The target was an SRPBCC family protein from Gemmatimonadota, possibly a single domain of it.

Target sequence: MHIYQLRATQTLPIDIHTAWGFFSDPRNLQHITPSDMDFVITSPVPSQIHTGLFISYRLRVPPGVPLRWWTEIKHVEAPSRFVDEQRAGPYRLWYHEHRFTEVDDGVEVEDIVHYALPLGWFGRLAHWLFVRRQLQQIFHFRRQVLDERFPVDHTLETKATA

Starting minibinder sequence: SMEAFIEAWRKILEKYGEGNPDKELAKRTLKKLRKAKDLKTKKQYLQAFVMLVLIIVNDAEAAANQ

Modelled complex:
Amino acid sequence: MHIYQLRATQTLPIDIHTAWGFFSDPRNLQHITPSDMDFVITSPVPSQIHTGLFISYRLRVPPGVPLRWWTEIKHVEAPSRFVDEQRAGPYRLWYHEHRFTEVDDGVEVEDIVHYALPLGWFGRLAHWLFVRRQLQQIFHFRRQVLDERFPVDHTLETKATA
Amino acid sequence: SMEAFIEAWRKILEKYGEGNPDKELAKRTLKKLRKAKDLKTKKQYLQAFVMLVLIIVNDAEAAANQ
């Protein structure tokens, strides 16, 4: 089984409790998932995640084909860390660690994903052709939306009215 | 070739797909993939078809390991 890693790091100008409140609420996932994927949570979810929580959802991949995904929340260590692990879906392995670290000018948000595909060589070919690029595009979109949602405050410089 | 790739994944669907709730969706997606003429649309259906087959394979392998 070949295991791939994807890592994304981004600093947001917010405090760690704001970051935790946003990222640990499963209903916010739709806000950082590309809108054409029509992300819908299909299971009951509490107001706060906890270790052992199961979440089911449906998403649509272009051109609108629905996919099922079940995840289990693990290793909840508020406000700095949680893991979501696939229990059913397209991956043989999906282990997604979310980390939040206070830094001088905000919070460093880190996503570390270890994943694998089934079917040996056919899975590796699917990864090379599609899956790697799809994941890169999803995380690129996530970065852009987070930068727009939590912009750096430039109010002292921005009043050019001429 | 693309047709050889598609046929290989169709055979995987037939091997693992029996009784899976997504089998018919995967078959419909394959039909649309083969009918698509626009390259962008064809790539989208190919990716969707592959993702469905991956789900189906994982379901079957999980059941076999019970």

All structures and binding effects here are model predictions and may differ from what experiments would show.

The first design introduced F5H+D22E+A48M into the starting binder, which served as the template (the best design so far). Binder F5 (helix 1) had contacted target L125, L129 and F130, D22 (helix 2) had formed a salt bridge with target R68, and A48 (helix 3) had touched target V65. The predicted effect on binding was strongly unfavorable. No reliable complex emerged, but polar histidine may have suited the hydrophobic patch poorly, or methionine may have crowded V65.

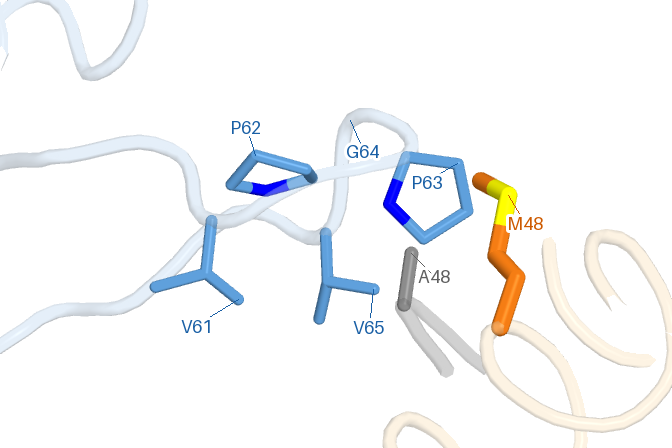
Binder A48M near target V61–V65, with the old side chain gray, the new one orange and target residues blue. Dashes in these pictures mark polar contacts in a single prediction; the text goes by what most predictions agree on, which may be fewer bonds.

The next design was L25F+V57I+N58L. Binder L25 had rested against target V65 and P66, and V57 against target P118 and L119, while N58 had hydrogen-bonded to the backbone of target G89, P90 and Y91. Carrying these mutations, the binder was predicted to attach far less firmly. Its placement was uncertain, though leucine's inability to replace those hydrogen bonds offered a likely reason.

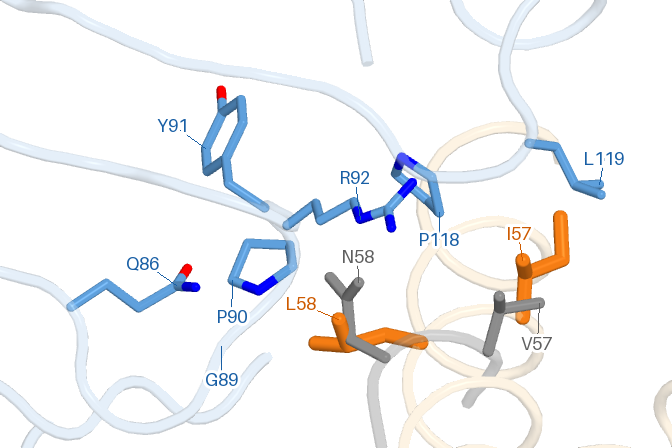
Binder N58L and V57I near target G89–R92, P118 and L119.

P21E+M51S+L52F altered binder loop residue P21, which had grazed target R68, and helix 3 residues M51 and L52, which had shared target L67 and reached target P90 and V65, respectively. Given these mutations, the binder was expected to bind much worse. No dependable arrangement was found; serine may have left a hydrophobic gap, and phenylalanine may have fitted poorly.

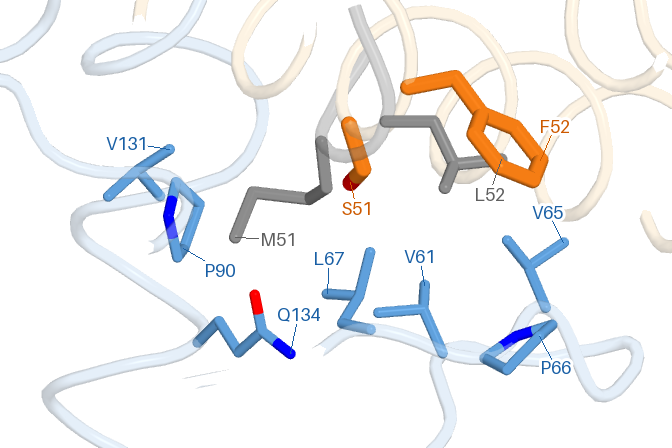
Binder M51S and L52F near target V65, L67 and P90.

In A8Q+L54G, binder A8 had only brushed target F122, whereas L54 had lain against target P90 and P118. With these mutations in place, predicted affinity fell. Q8 engaged F122 and binder M51 reached target V61, but G54 scarcely met either proline. Glycine probably removed useful nonpolar surface and may have destabilized helix 3.

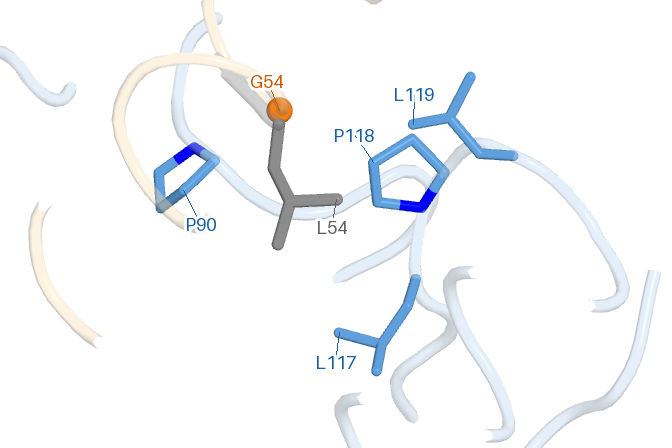
Binder L54G near target P90 and L117–L119.

L46D+V57L replaced binder residues that had contacted target F130 (L46) and target P118 and L119 (V57). The computed effect was highly unfavorable for binding. The complex could not be modelled with confidence, but a charge beside the F130 ring or altered branching at position 57 could have been costly.

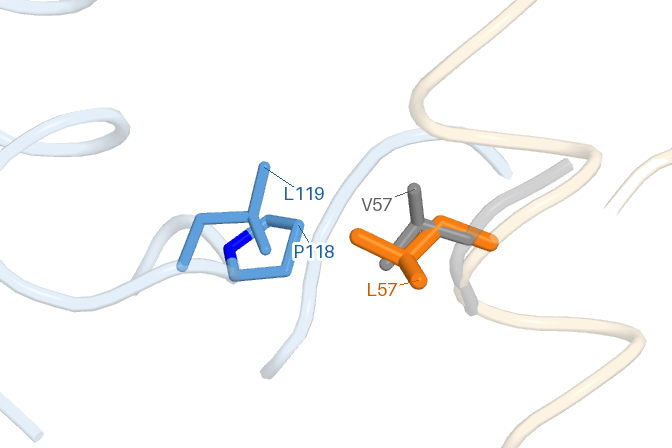
Binder V57L near target P118 and L119.

A4E+M51Q+I55A changed binder A4, which had no steady target contact, and M51 and I55, which had both covered target L67 and P90. This design was predicted to hold the target less firmly. Q51 hydrogen-bonded to target Q134, but A55 retained only P90, and binder positions 51, 52 and 55 all lost L67. The new bond apparently did not repay the lost hydrophobic contact.

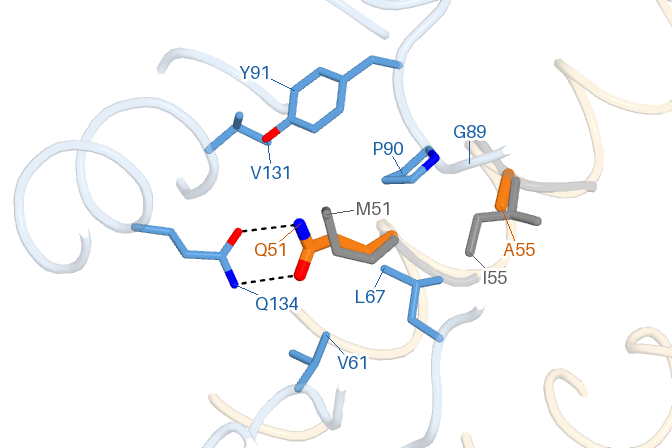
Binder M51Q and I55A near target L67, G89, P90 and Q134.

Y45K+N58Y replaced binder Y45, which had leaned on target P63, and N58, with its bonds to the target G89–Y91 backbone. So mutated, the binder was expected to bind far worse. No trustworthy pose resulted. Like leucine earlier, tyrosine probably could not reproduce the hydrogen bonds of the compact asparagine amide.

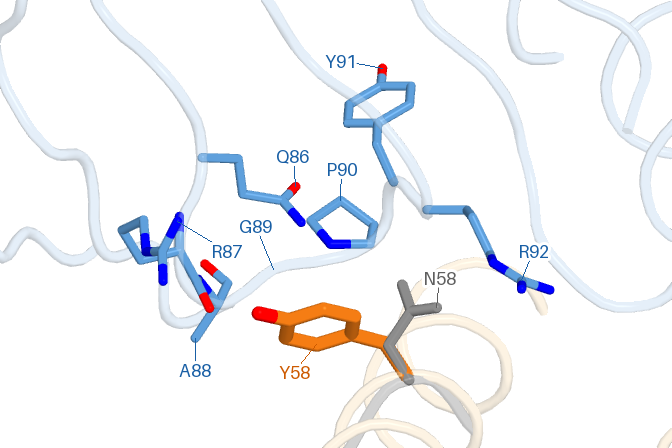
Binder N58Y laid onto the template's pose, near target Q86–R92.

For I55Y+V57N, binder I55 had touched target L67, G89 and P90, and V57 target P118 and L119. Modelled affinity dropped sharply. Y55 kept the same partners, but N57 retained only L119. Binder M51 lost L67, L54 lost P90, and N58 lost its hydrogen bond to P90, suggesting that the bulky ring or the polar substitution had unsettled helix 3.

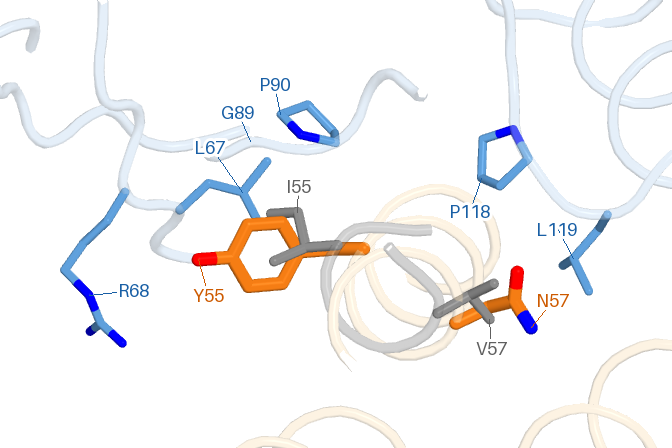
Binder I55Y and V57N near target L67, G89, P90, P118 and L119.

Q44S+L46Y altered binder Q44, which had contacted target P62 and P63, and L46, beside target F130. The effect on binding was predicted to be unfavorable. S44 reached only P63, and although Y46 kept F130, binder F5 lost it. Tyrosine may have competed with F5 for the same surface.

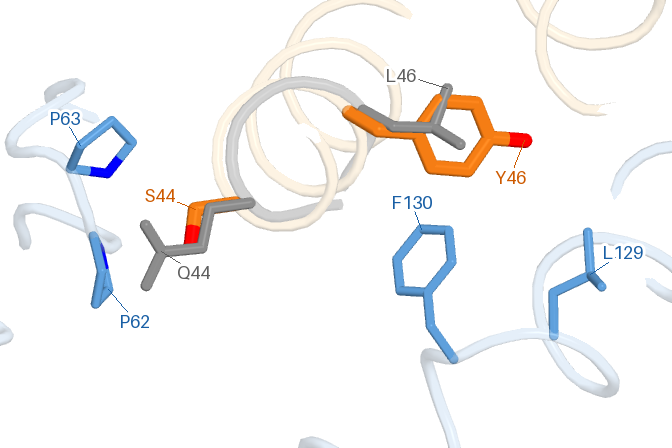
Binder Q44S and L46Y near target P62, P63, L129 and F130.

L25M+Y45K+L52M changed binder residues that had met target V65 and P66 (L25), P63 (Y45), and V65 and L67 (L52). Carrying them, the binder attached less firmly in the prediction. M25 kept only P66, M52 only V65, and K45 hardly reached P63. Binder Q44 and M51 also lost contacts, so the more flexible side chains probably gripped this target segment less well.

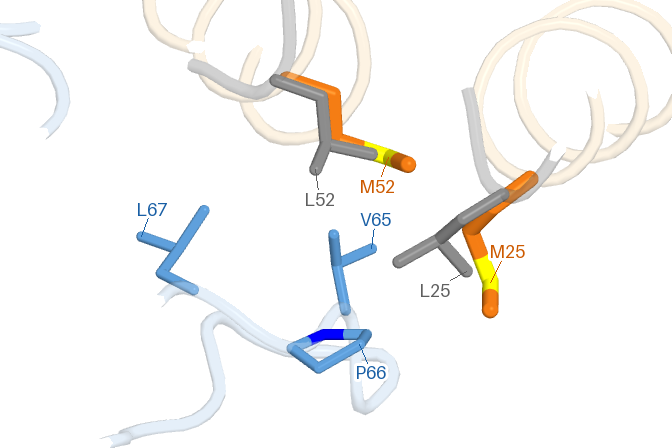
Binder L52M and L25M near target V65–L67.

In A4E+F5Y+D59E, binder A4 had lain clear of the target, F5 had contacted target L125, L129 and F130, and D59 had paired with target R68. The design was expected to bind worse. Y5 added target F122 and E59 kept the salt bridge, while binder N58 lost target P118. These contacts did not clearly explain the decline.

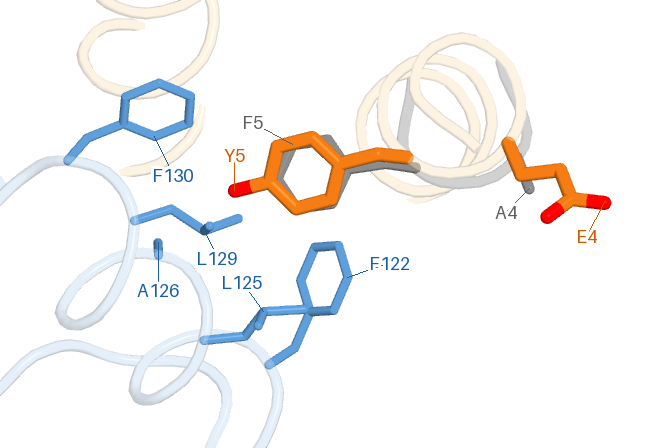
Binder F5Y and A4E near target F122, L125, L129 and F130.

P21N+L25M+L46Q changed binder residues that had skimmed target R68 (P21) or touched target V65 and P66 (L25) and F130 (L46). With these mutations, predicted affinity roughly held. N21 made no steady contact, M25 kept P66, and Q46 kept F130. Binder M2 gained F130 and F5 gained target A126, perhaps offsetting small losses. The tolerance of L25M here pointed toward Y45K or L52M in the earlier decline.

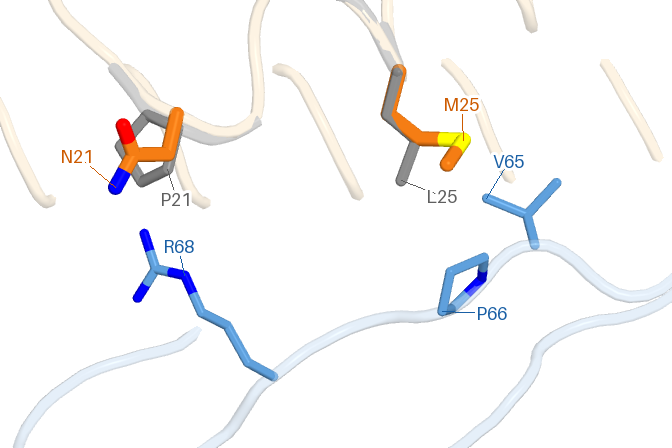
Binder L25M and P21N near target V65, P66 and R68.

Q47H+L54M replaced binder Q47, which had touched target F130, and L54, which had rested on target P90 and P118. The predicted effect was favorable for binding, and this design became the template. H47 added target V61 and Q134, and M54 added target L117, although binder Q44 lost target P63 and V57 lost P118. The ring and the longer side chain probably filled the interface better, though their contributions were not separated.

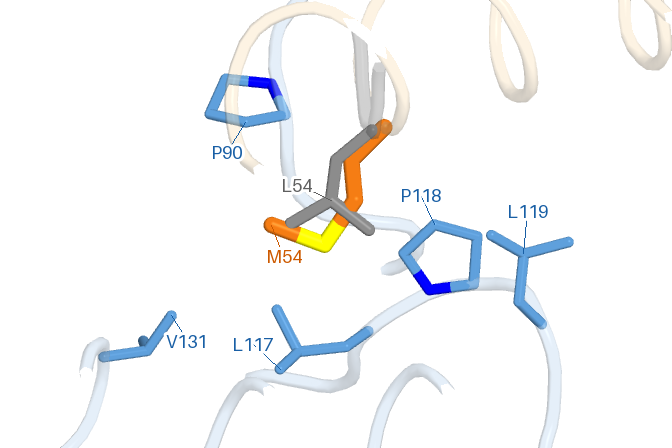
Binder L54M near target P90, L117–L119 and V131.

Y45W+M54F+I55V followed. In the template, binder Y45 had contacted target P63 and V65, M54 target P90, L117 and P118, and I55 target L67, G89 and P90. Carrying these mutations, the binder was predicted to attach more firmly, and it became the new template. W45 kept its partners, V55 gave up L67, and F54 extended to target L119, G123 and A126. Binder F5, W9 and Q44 shed some contacts. Fuller occupation of the hydrophobic site by F54 was a plausible, though unisolated, cause.

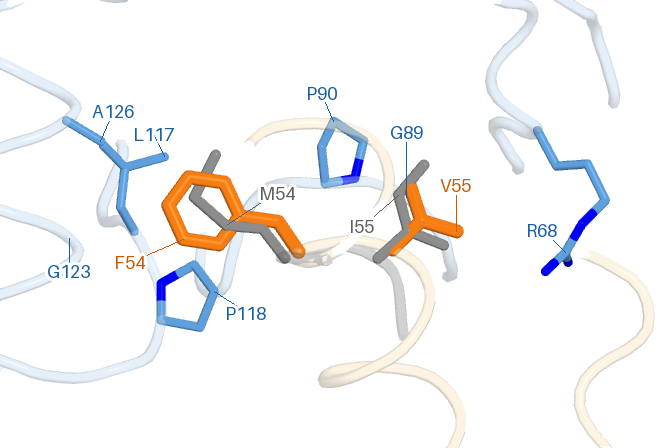
Binder M54F and I55V near target G89, P90, L117, P118, G123 and A126.

A8Q+I12V altered helix 1, where binder A8 now touched target F122, and I12 target L119 and F122. Given this pair, the binder was expected to bind about as well as the template, which was retained. Q8 kept F122, while V12 kept only L119. This edge seemed tolerant, which also implicated L54G in the earlier A8Q+L54G result.

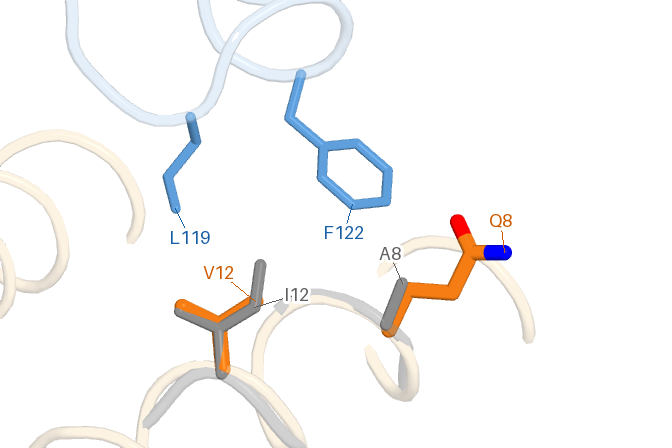
Binder I12V and A8Q near target L119 and F122.

D22I+L52F+D59Y replaced both binder aspartates paired with target R68, along with L52, which had contacted target V65 and L67. Predicted affinity fell steeply. F52 kept those partners, but neither I22 nor Y59 steadily touched the target. Leaving R68 without its acidic partners was the likeliest cause, although L52F had also appeared in an earlier poorly performing design.

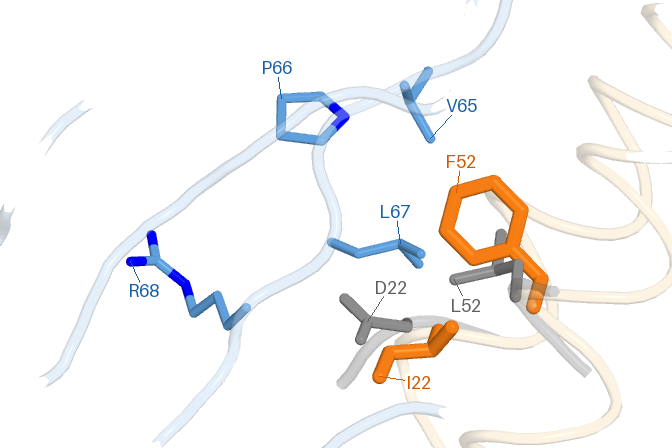
Binder L52F and D22I near target V65–R68.

In Q44I+W45F+L46V, binder Q44 had lightly touched target P62 and P63, W45 had covered target P63 and V65, and L46 had met target F130. The computed effect was strongly unfavorable. I44 engaged both prolines and V46 kept F130, but F45 lost V65, and binder H47 and M51 lost target V61. The smaller ring, or β-branched residues ill suited to a helix, may have loosened this region.

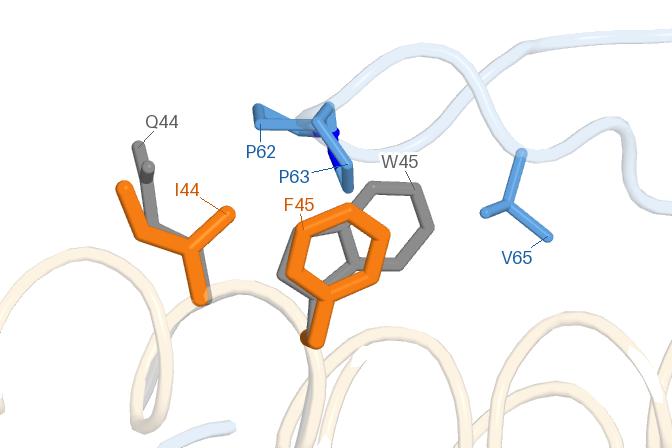
Binder Q44I and W45F near target P62, P63 and V65.

D22Y+H47K changed binder D22, a salt-bridge partner of target R68, and H47, which had spanned target V61, F130 and Q134. This design was predicted to attach less firmly. Y22 contacted target L67 and R68 and hydrogen-bonded to the R68 backbone, while K47 kept only F130. The new contacts apparently did not replace the charge pair and the histidine ring.

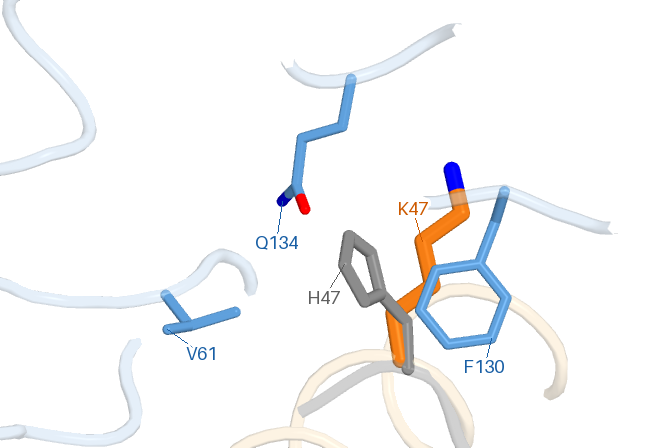
Binder H47K near target V61, F130 and Q134.

Q44L+A48Y altered binder Q44, at the fringe of target P62 and P63, and A48, against target V61 and V65. With these mutations, the binder was expected to bind worse. L44 touched P63, and Y48 added target G64 and L67 and a hydrogen bond to the V65 backbone. However, binder W45 lost V65 and M51 lost V61, suggesting that tyrosine had displaced its neighbors.

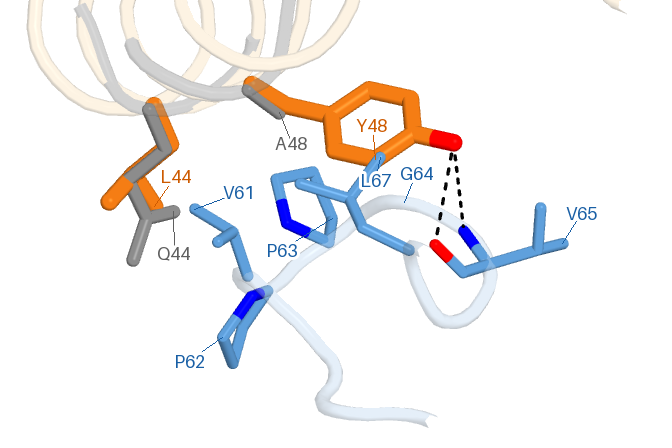
Binder A48Y and Q44L near target V61–V65 and L67.

The best design overall carried Y45W+Q47H+L54F+I55V relative to the start. It was predicted to bind far better than the starting binder, with a confidently modelled interface.

Final sequence: SMEAFIEAWRKILEKYGEGNPDKELAKRTLKKLRKAKDLKTKKQWLHAFVMLVFVIVNDAEAAANQ

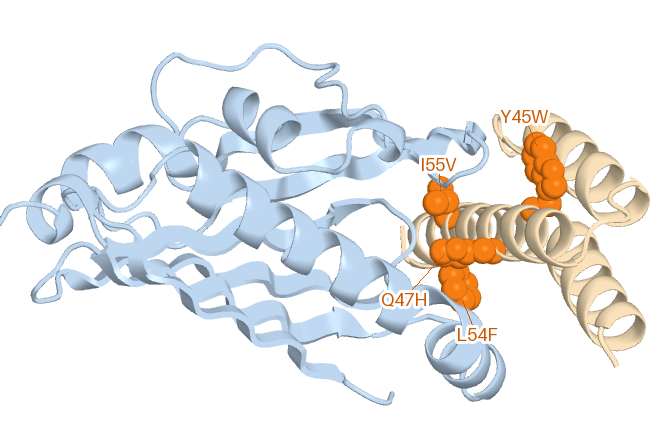
The final complex, with the target pale blue, the binder pale orange and side chains differing from the start as orange spheres.

The predictions favored a largely hydrophobic interface carried by binder helix 3, although mutations were always tested in combination. They favored a large nonpolar residue at binder position 54, against target P90, L117–L119, G123 and A126. Around target V61–L67, P90 and F130, they favored rings at binder positions 45 and 47, a small residue at 48, and aliphatic residues at 51, 52, 55 and 57. Binder F5, W9 and I12 covered target L119, F122, L125 and L129. The favored polar anchors were binder N58, bonded to the target G89–Y91 backbone, and binder D22 and D59, paired with target R68. Predicted binding fell in designs that removed these anchors, added bulk at binder positions 48 or 55, placed polar residues at 51 or 57, or put glycine at 54, even when new contacts formed.